# Fitting a minibinder to 4-hydroxybenzoyl-CoA thioesterase

A methionine stands out on a mostly helical patch of our target, the 4-hydroxybenzoyl-CoA thioesterase of an Oceanospirillaceae bacterium. Several side chains of a 64-residue minibinder gather around this flexible, nonpolar residue.

Target sequence: MPSALQTLQTPVLKDWIDYNDHLNDAYYLVIFTKATDTLQNHLGLTLEHIKNTGETLFTVESHLAYVQQIGVGEMVTVTSKILETDTKRMRIFHSMFNDQDELLATVEMLLICYNLESQKVTDFSLMMQQSLSLFASEYGPLTWPENAGKGIALKRA

Starting binder: MKRIPVEDLTDENLKEITKALAEKEGEKGYNLIEKRKKNPKLFERQIKIMQSVYLIYLEEKEAQ

This is the structural model for those sequences.
């Protein structure tokens, strides 16, 4: 099976619910942010690494799509892909599913390498370059998500 | 130097890799010996990466 890393499995927590007993739209992104943290740790971009080198990732852009509601106590699973990289940027894609494997939401994120010590955008370190290469070999070949790269529109492109 | 399989890495290998990367990367203190004990799966992936970087640095030094 391809080719996505499972980055989170959690019940929907009570603190994440709106007054309608559904997961609040902002908390979809909170869950996806936790998945991004897991992916970063998997790649070796841990708090220890950031403290030691200054190398971190900043989110530049996120495109969130909501497909289905979900209530408190229901289980969600997030899977994650790295769609493409260049010398300083990473395009990632998370998908959220319920326990019946139905899609609940997606987010596509553009992240950029930033060094906290030099205070500028930098190329990925050699360590990160090797980690991204290893990830591509572990989770290839990539199946491109259907809605990747699509903008918000009333008519479909 | 050739890549050492993860299961064959000694504590001395880990200290050598850590020291070399500290000199090249400005790293302050990976404790790979402790990490191997506490989180072996994360360690396994991390040491593959660190060893690749170390070997690249050795090749660059030899080419100069």
């Amino acid at each position: 099976m391809p080719s996505a890393l499972q980055t989170l499995q959690t019940p929907v927590l009570k603190d994440w619910i709106d007054y309608n007993d559904h997961l609040n739209d902002a908390y979809y992104l909170v869950i996806f942010t936790k998945a991004t943290d897991t992916l970063q740790n998997h790649l070796g971009l841990t708090l220890e690494h950031i403290k030691n080198t200054g190398e971190t990732l900043f989110t530049v852009e996120s495109h969130l799509a909501y497909v289905q509601q979900i209530g408190v106590g229901e289980m969600v699973t997030v899977t994650s892909k790295i769609l493409e990289t260049d010398t300083k940027r990473m395009r990632i894609f998370h998908s959220m599913f319920n326990d019946q494997d139905e899609l609940l939401a997606t987010v596509e994120m553009l992240l950029i390498c930033y060094n906290l010590e030099s205070q500028k955008v930098t190329d990925f370190s050699l360590m990160m370059q090797q980690s991204l290469s290893l990830f591509a070999s572990e989770y290839g070949p990539l199946t491109w998500p259907e809605n990747a790269g699509k903008g918000i529109a009333l008519k479909r492109a | 130097m050739k890549r050492i399989p993860v299961e064959d890495l000694t504590d001395e290998n880990l200290k050598e890799i850590t020291k070399a990367l500290a000199e090249k990367e400005g790293e302050k203190g990976y404790n790979l010996i402790e990490k191997r004990k506490k989180n072996p799966k994360l360690f396994e992936r991390q040491i593959k990466i660190m060893q690749s970087v170390y070997l690249i640095y050795l090749e660059e030094k030899e080419a100069q």

That methionine is the target's Met127. The binder's third helix lies against it and reaches target His42 and Glu138, while the loop between the binder's first two helices faces target Glu48, His49, Asn52 and Thr53.

All structures and binding outcomes here are computed, not measured. Each step alters the current lead, the best design so far, and is judged against it.

## The third helix and the loop

Q: Might the p.Tyr30His/p.Arg45Glu variant be expected to bind more poorly?

A: Yes, far poorer binding is expected. In the starting binder, Tyr30 rests on target Glu48 and hydrogen-bonds to His49. Binder Arg45 hydrogen-bonds to the backbones and side chains of target His42 and Ser131, lies against His42 and Leu134, and forms a salt bridge with Glu138. The variant has no reliable placement. A glutamate would probably repel Glu138, though either change could contribute.

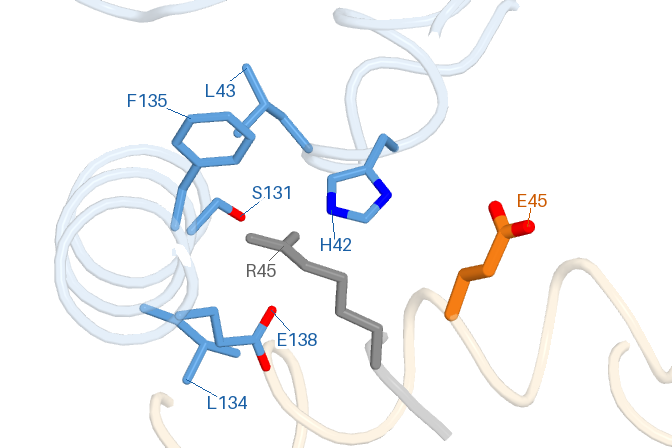
Binder change p.Arg45Glu, old side chain gray and new one orange, with target residues including His42, Ser131 and Glu138 in blue. These views use one predicted model apiece and draw its polar contacts as dashes; only those that persist from model to model count as bonds in the text.

Q: Would p.Glu27Asp/p.Arg45Tyr/p.Ile49Lys help or hurt the predicted interaction?

A: Hurt, and badly. Binder Glu27 only grazes the target, but Arg45 holds a polar network and Ile49 nestles against target Met127 and Ser131. No dependable complex emerges afterwards. Burying lysine's charge beside a methionine may compound the loss of the arginine.

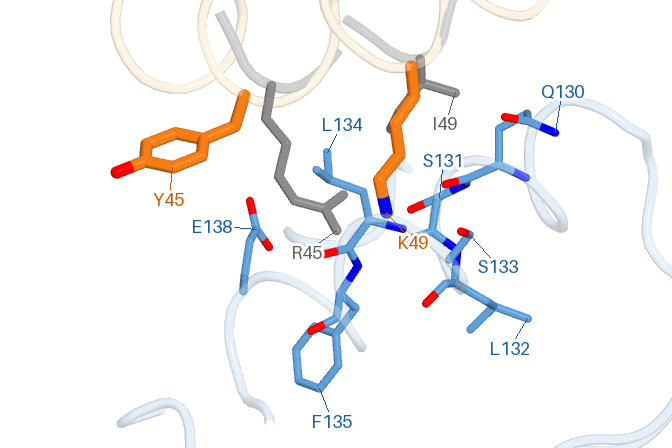
Changes p.Arg45Tyr/p.Ile49Lys overlaid on the earlier pose, near target Ser131, Leu134 and Glu138.

Q: If we make p.Gly29Pro/p.Tyr30Asn/p.Arg45Glu, do we lose predicted affinity?

A: Yes, it falls steeply, and the binder's position becomes uncertain. Proline restricts the binder's loop where Gly29 skims target Glu48 and Asn52, and asparagine removes the neighboring ring. The charge reversal facing target Glu138 is again a suspect, but is not isolated.

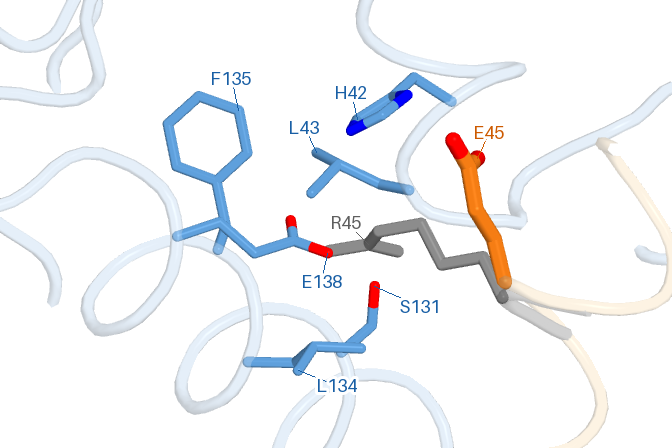
Change p.Arg45Glu overlaid on the earlier pose, facing target His42, Ser131 and Glu138.

Q: The claim is that p.Glu27Gly/p.Lys28Gln/p.Gly29Asn would impair modelled recognition. True?

A: Not true; it stays about steady, and the changes are not kept. These binder loop positions make only glancing contact around target Asn52, before and after, which may explain the tolerance. Binder Tyr30 gains packing against target His49 without evident benefit.

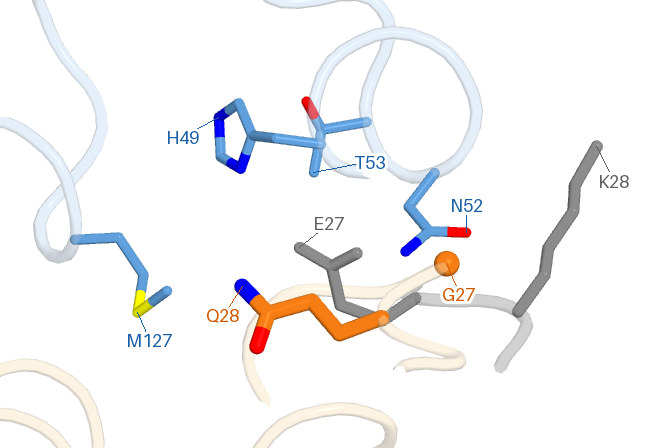
Changes p.Glu27Gly/p.Lys28Gln beside target His49, Asn52, Thr53 and Met127.

Q: Might p.Arg45Tyr alone be expected to weaken binding?

A: Yes, poorer binding is expected, with no trustworthy bound arrangement. Tyrosine's lone hydroxyl probably cannot replace arginine's fan of hydrogen-bond donors at target His42 and Ser131, and it offers Glu138 no positive charge.

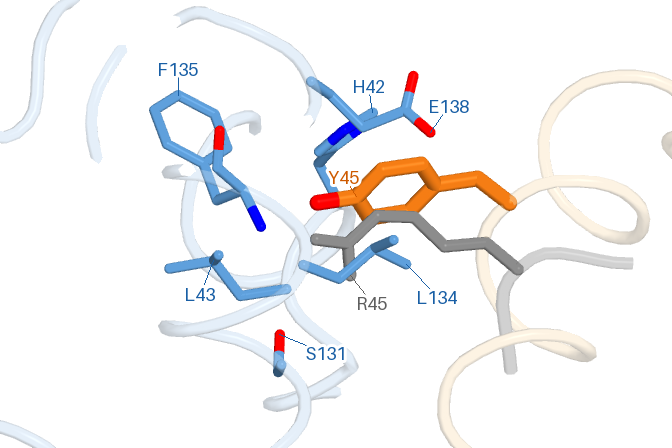
Change p.Arg45Tyr among target His42, Ser131, Leu134 and Glu138.

Q: Would p.Lys35His/p.Met50Ala help or hurt the computed interaction?

A: Neither, really, so the current lead stands. Binder Lys35, on the second helix, gives up its salt bridge to target Glu48, and binder Ala50 scarcely reaches the target's Met127, where the methionine had packed. Binder Leu42 meanwhile settles against target His42, perhaps compensating.

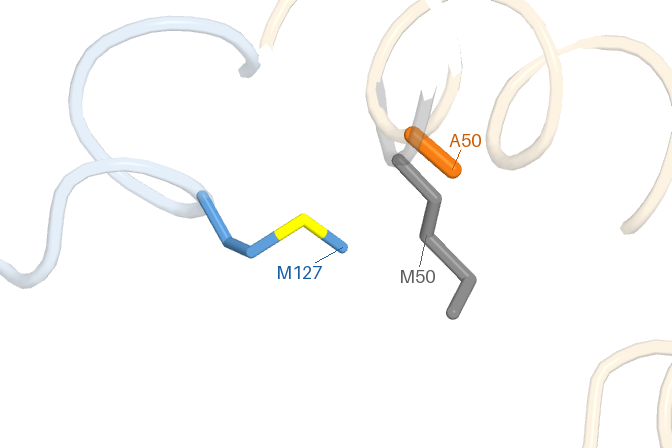
Change p.Met50Ala opposite target Met127.

Q: If we make p.Arg45Lys, does modelled affinity drop?

A: Yes, sharply, and the binder can no longer be placed with confidence. Lysine keeps the positive charge but lacks arginine's flat guanidinium group, which donates hydrogen bonds in several directions. Charge alone apparently does not satisfy target His42, Ser131 and Glu138.

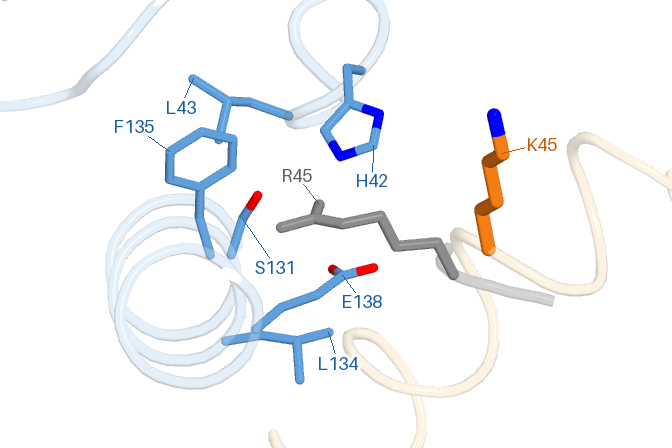
Change p.Arg45Lys with target His42, Ser131 and Glu138.

Q: Suppose we say that p.Tyr30Leu/p.Ile49Val would impair recognition. True?

A: Not true; recognition is predicted to improve, and this becomes the current lead. Binder Leu30 drops the tyrosine's contacts with target Glu48 and His49 and merely brushes Asn52. The smaller binder Val49 keeps target Met127 and Ser131 and adds Gln130. Elsewhere, binder Glu25 now meets target Met127, and binder Glu27 hydrogen-bonds to target His49. The binder may seat better, but neither change can be credited alone.

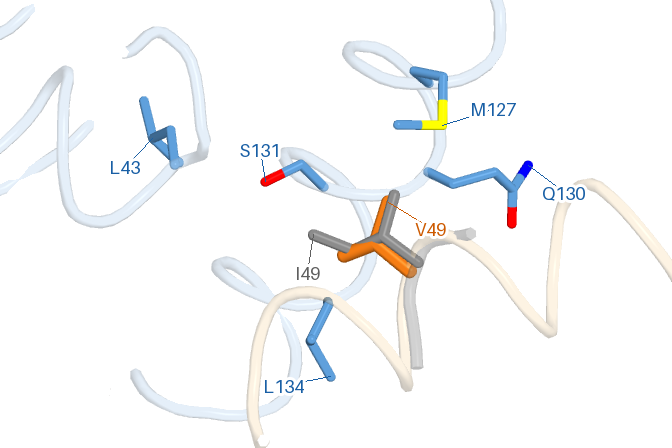
Change p.Ile49Val against target Met127, Gln130 and Ser131.

## Around target Met127, His49 and Gly44

Q: Might the p.Glu25Tyr variant bind more poorly in the model?

A: Yes, far more poorly. Binder Glu25, on the first helix, leans on target Met127, whereas the tyrosine variant finds no convincing placement. The ring may not fit these particular surroundings, but the contacts cannot confirm that.

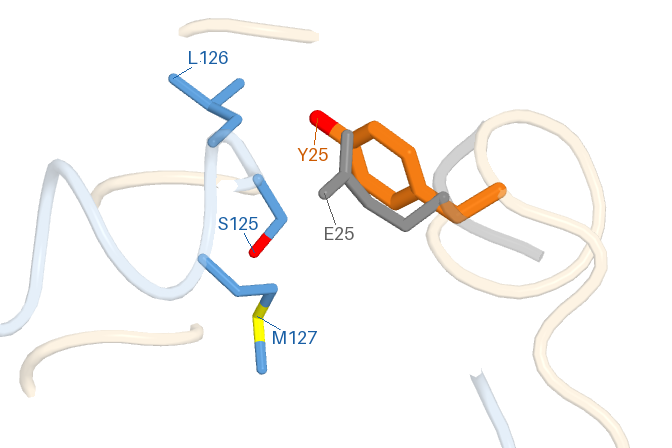
Change p.Glu25Tyr overlaid on the earlier pose, by target Ser125, Leu126 and Met127.

Q: Would p.Glu27Ile be expected to help or hurt?

A: Hurt. Binder Glu27 hydrogen-bonds to target His49 and lies against Thr53, and isoleucine trades both for contact with Met127. Nonpolar packing here seems a poor substitute for giving the histidine a partner.

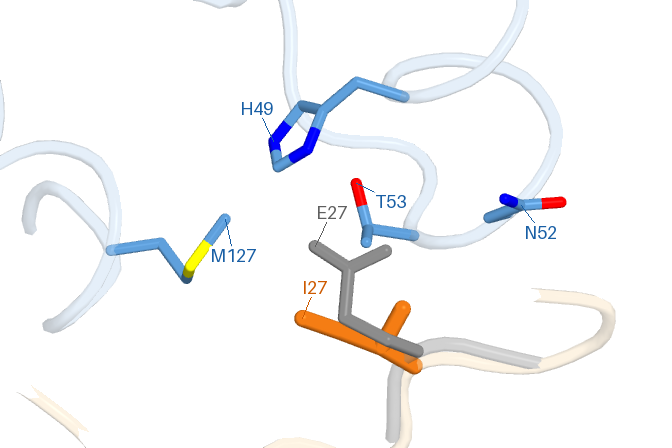
Change p.Glu27Ile near target His49, Thr53 and Met127.

Q: If we make p.Glu27Asp/p.Val49Met/p.Val53Leu, do we lose computed affinity?

A: Yes, a great deal, and no reliable complex remains. Binder Val49 and Val53 together cover target Leu126, Met127, Gln130 and Ser131. Longer side chains could push the helix away, while the shorter aspartate might miss target His49. These effects cannot be separated.

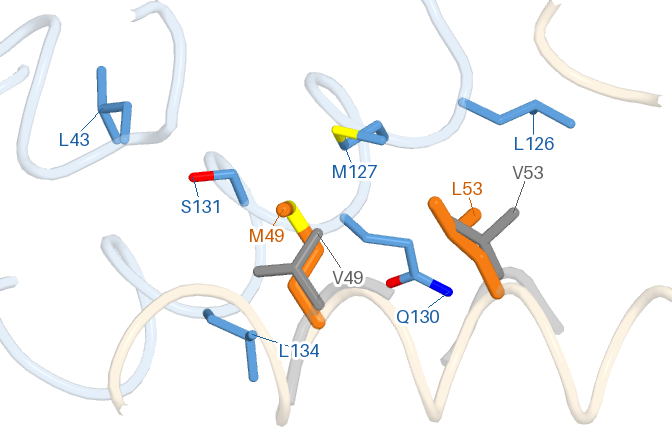
Changes p.Val49Met/p.Val53Leu against target Leu126, Met127, Gln130 and Ser131.

Q: Is it true that p.Gln46Trp would impair predicted recognition?

A: Not true; it improves, and the tryptophan joins the current lead. Binder Gln46, on the third helix, hardly reaches target Gly44 and Thr46. Trp46 presses against both and against Asn41, and hydrogen-bonds to the backbone of target Asn41 and His42. A broad ring with an NH donor plausibly suits this exposed backbone. Binder Glu25 shifts its packing from target Met127 to Leu126, bonding to that backbone too, while binder Met50 and Ile56 lose some contact.

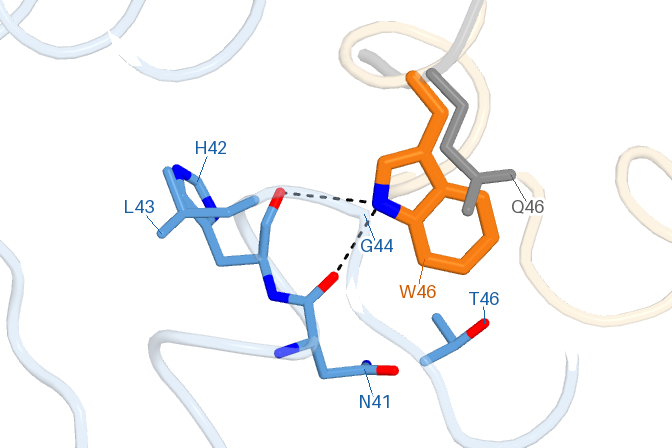
Change p.Gln46Trp beside target Asn41, His42, Gly44 and Thr46.

Q: Might p.Lys28Arg/p.Arg45Tyr/p.Val49Asn be expected to weaken binding?

A: Yes, much poorer binding is expected. Binder Lys28 has a backbone hydrogen bond to target Asn52 and a salt bridge to Glu117, but the variant's geometry is too uncertain to compare. Since arginine preserves that charge, the likelier causes are dismantling the binder's Arg45 network and putting polar asparagine against target Met127.

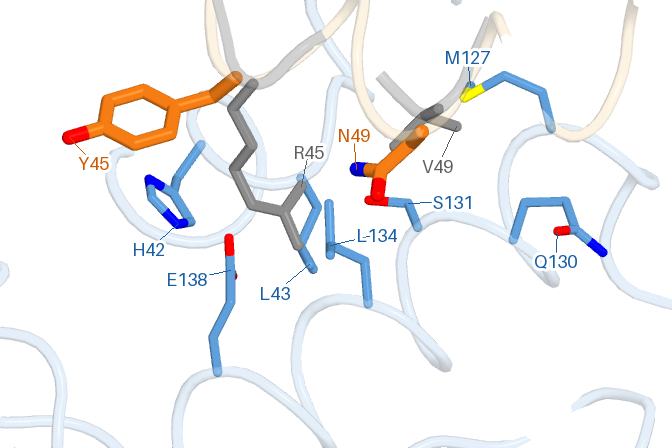
Changes p.Arg45Tyr/p.Val49Asn overlaid on the earlier pose, with target His42, Met127, Ser131 and Glu138.

## The loop and its flanking helices

Q: Would p.Leu21Val/p.Leu30Tyr help or hurt the modelled interaction?

A: Hurt. Binder position 21 has no lasting target contact either way. Restored Tyr30 hydrogen-bonds to target His49, and binder Met50 and Ile56 regain their packing. However, binder Trp46 loses its hold on target Asn41 and its bond to the His42 backbone, which may outweigh those gains in this setting.

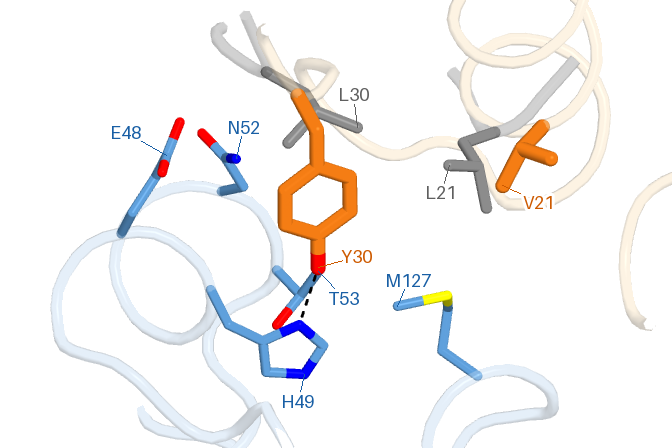
Changes p.Leu21Val/p.Leu30Tyr with target Glu48, His49, Asn52 and Met127.

Q: If we make p.Lys35Leu, is affinity predicted to fall?

A: Yes, it falls. Leucine cannot keep the salt bridge to target Glu48 and finds no stable contact instead. Binder Lys24 and Glu25 also let go of target Leu126, as binder Leu21, Glu25 and Glu27 gather on Met127. Because the same bridge disappears harmlessly in p.Lys35His/p.Met50Ala, this wider shift may be part of the cost.

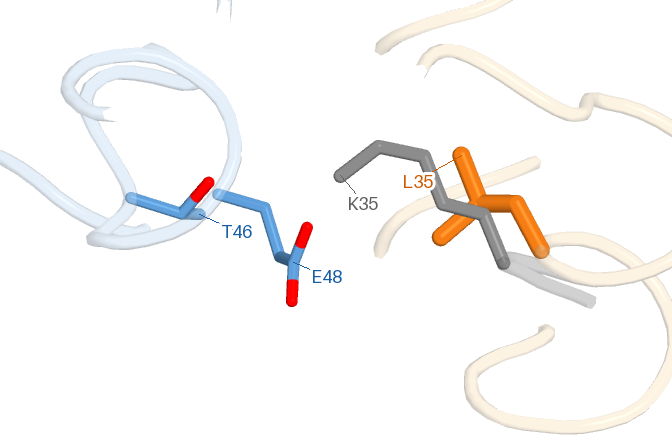
Change p.Lys35Leu opposite target Thr46 and Glu48.

Q: The claim is that p.Glu27Tyr/p.Leu30Tyr/p.Lys35Leu would impair recognition. True?

A: Not true; predicted recognition improves, and all three changes are carried forward. Binder Tyr27 keeps a hydrogen bond to target His49 while lying against His49 and Met127, combining roles that glutamate and isoleucine fill separately. Binder Tyr30 hydrogen-bonds to target Thr46 and the Gly44 backbone, and covers Glu48 and His49. Binder Lys28, Gly29 and Trp46 gain contacts with target Thr53, Asn52 and His49 respectively, although the first helix loses some around Leu126 and Met127.

Two of these changes appear in earlier losing steps, so the tyrosines may cooperate. Nothing shows that binder Leu35 itself helps, and it still has no steady partner.

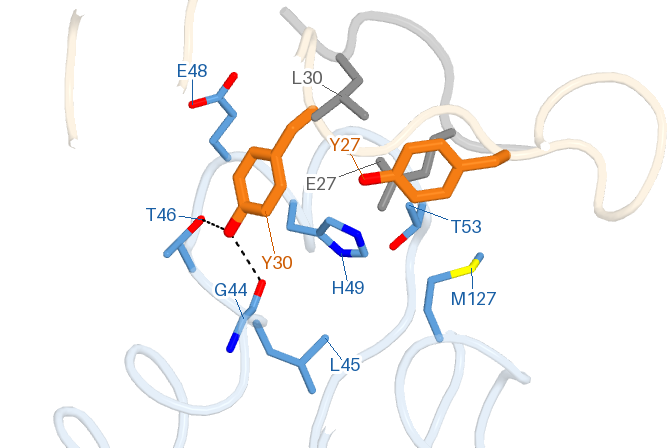
Changes p.Glu27Tyr/p.Leu30Tyr among target Gly44, Thr46, Glu48, His49 and Met127.

Q: Might the p.Lys28Gln variant be expected to bind less well?

A: Yes, weaker binding is expected. Binder Lys28 lies along target Asn52 and Thr53 and pairs with Glu117, while neutral glutamine loses the salt bridge and only skims the other two. The same change is tolerated in the earlier three-change loop variant, perhaps because the lysine is hardly engaged in the starting design.

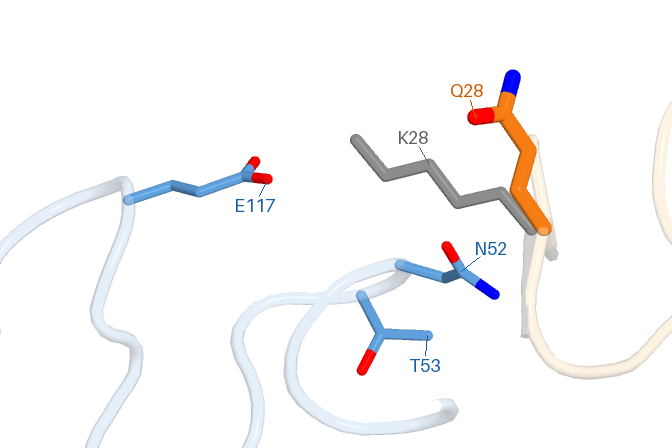
Change p.Lys28Gln near target Asn52, Thr53 and Glu117.

Q: Would p.Glu25Tyr help or hurt the current lead's predicted interaction?

A: Help, and it is kept. Both the old and new side chains rest on target Leu126, and an aromatic ring plausibly suits leucine better than a carboxylate does. Yet this very change fails badly in an earlier lead, where the position packs against target Met127. The intervening changes evidently matter, though the contacts do not fully explain the reversal.

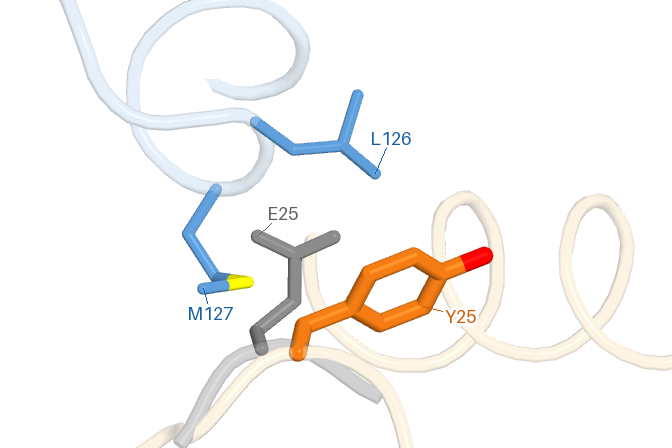
Change p.Glu25Tyr beside target Leu126 and Met127.

## The whole interface

The best design overall carries p.Glu25Tyr/p.Glu27Tyr/p.Lys35Leu/p.Gln46Trp/p.Ile49Val, with its original Tyr30 restored. It is predicted to bind far better than the start, through a confidently modelled interface.

Final binder: MKRIPVEDLTDENLKEITKALAEKYGYKGYNLIELRKKNPKLFERWIKVMQSVYLIYLEEKEAQ

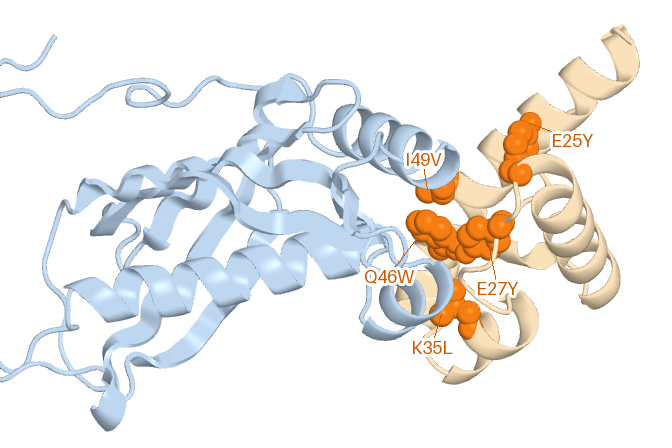
The final complex, target pale blue and binder pale orange, with side chains that differ from the start as orange spheres.

On the binder's third helix, the predictions favor arginine at 45, engaging target His42, Ser131 and Glu138. Every variant replacing it fares worse, even with lysine. They also favor tryptophan at 46, which ends up against target Gly44, His49 and Met127, and compact nonpolar residues at 49 and 53 over target Met127 and Gln130. Binder Lys48 and Ser52 extend this face onto target Leu134 and Gln130.

In the binder's loop, the favored combination is tyrosines at 27 and 30 around target His49, lysine at 28 along Asn52 and Thr53, and a backbone hydrogen bond from Gly29 to Asn52. Binder Lys38 now supplies the salt bridge to target Glu48. Tyrosine at binder position 25, against target Leu126, is favored only in the later background.

The predictions argue against a purely nonpolar residue at binder position 27 and against removing Lys28 once it is engaged. Less certainly, since these changes never come alone, they discourage longer or polar side chains at 49 and extra bulk at 53.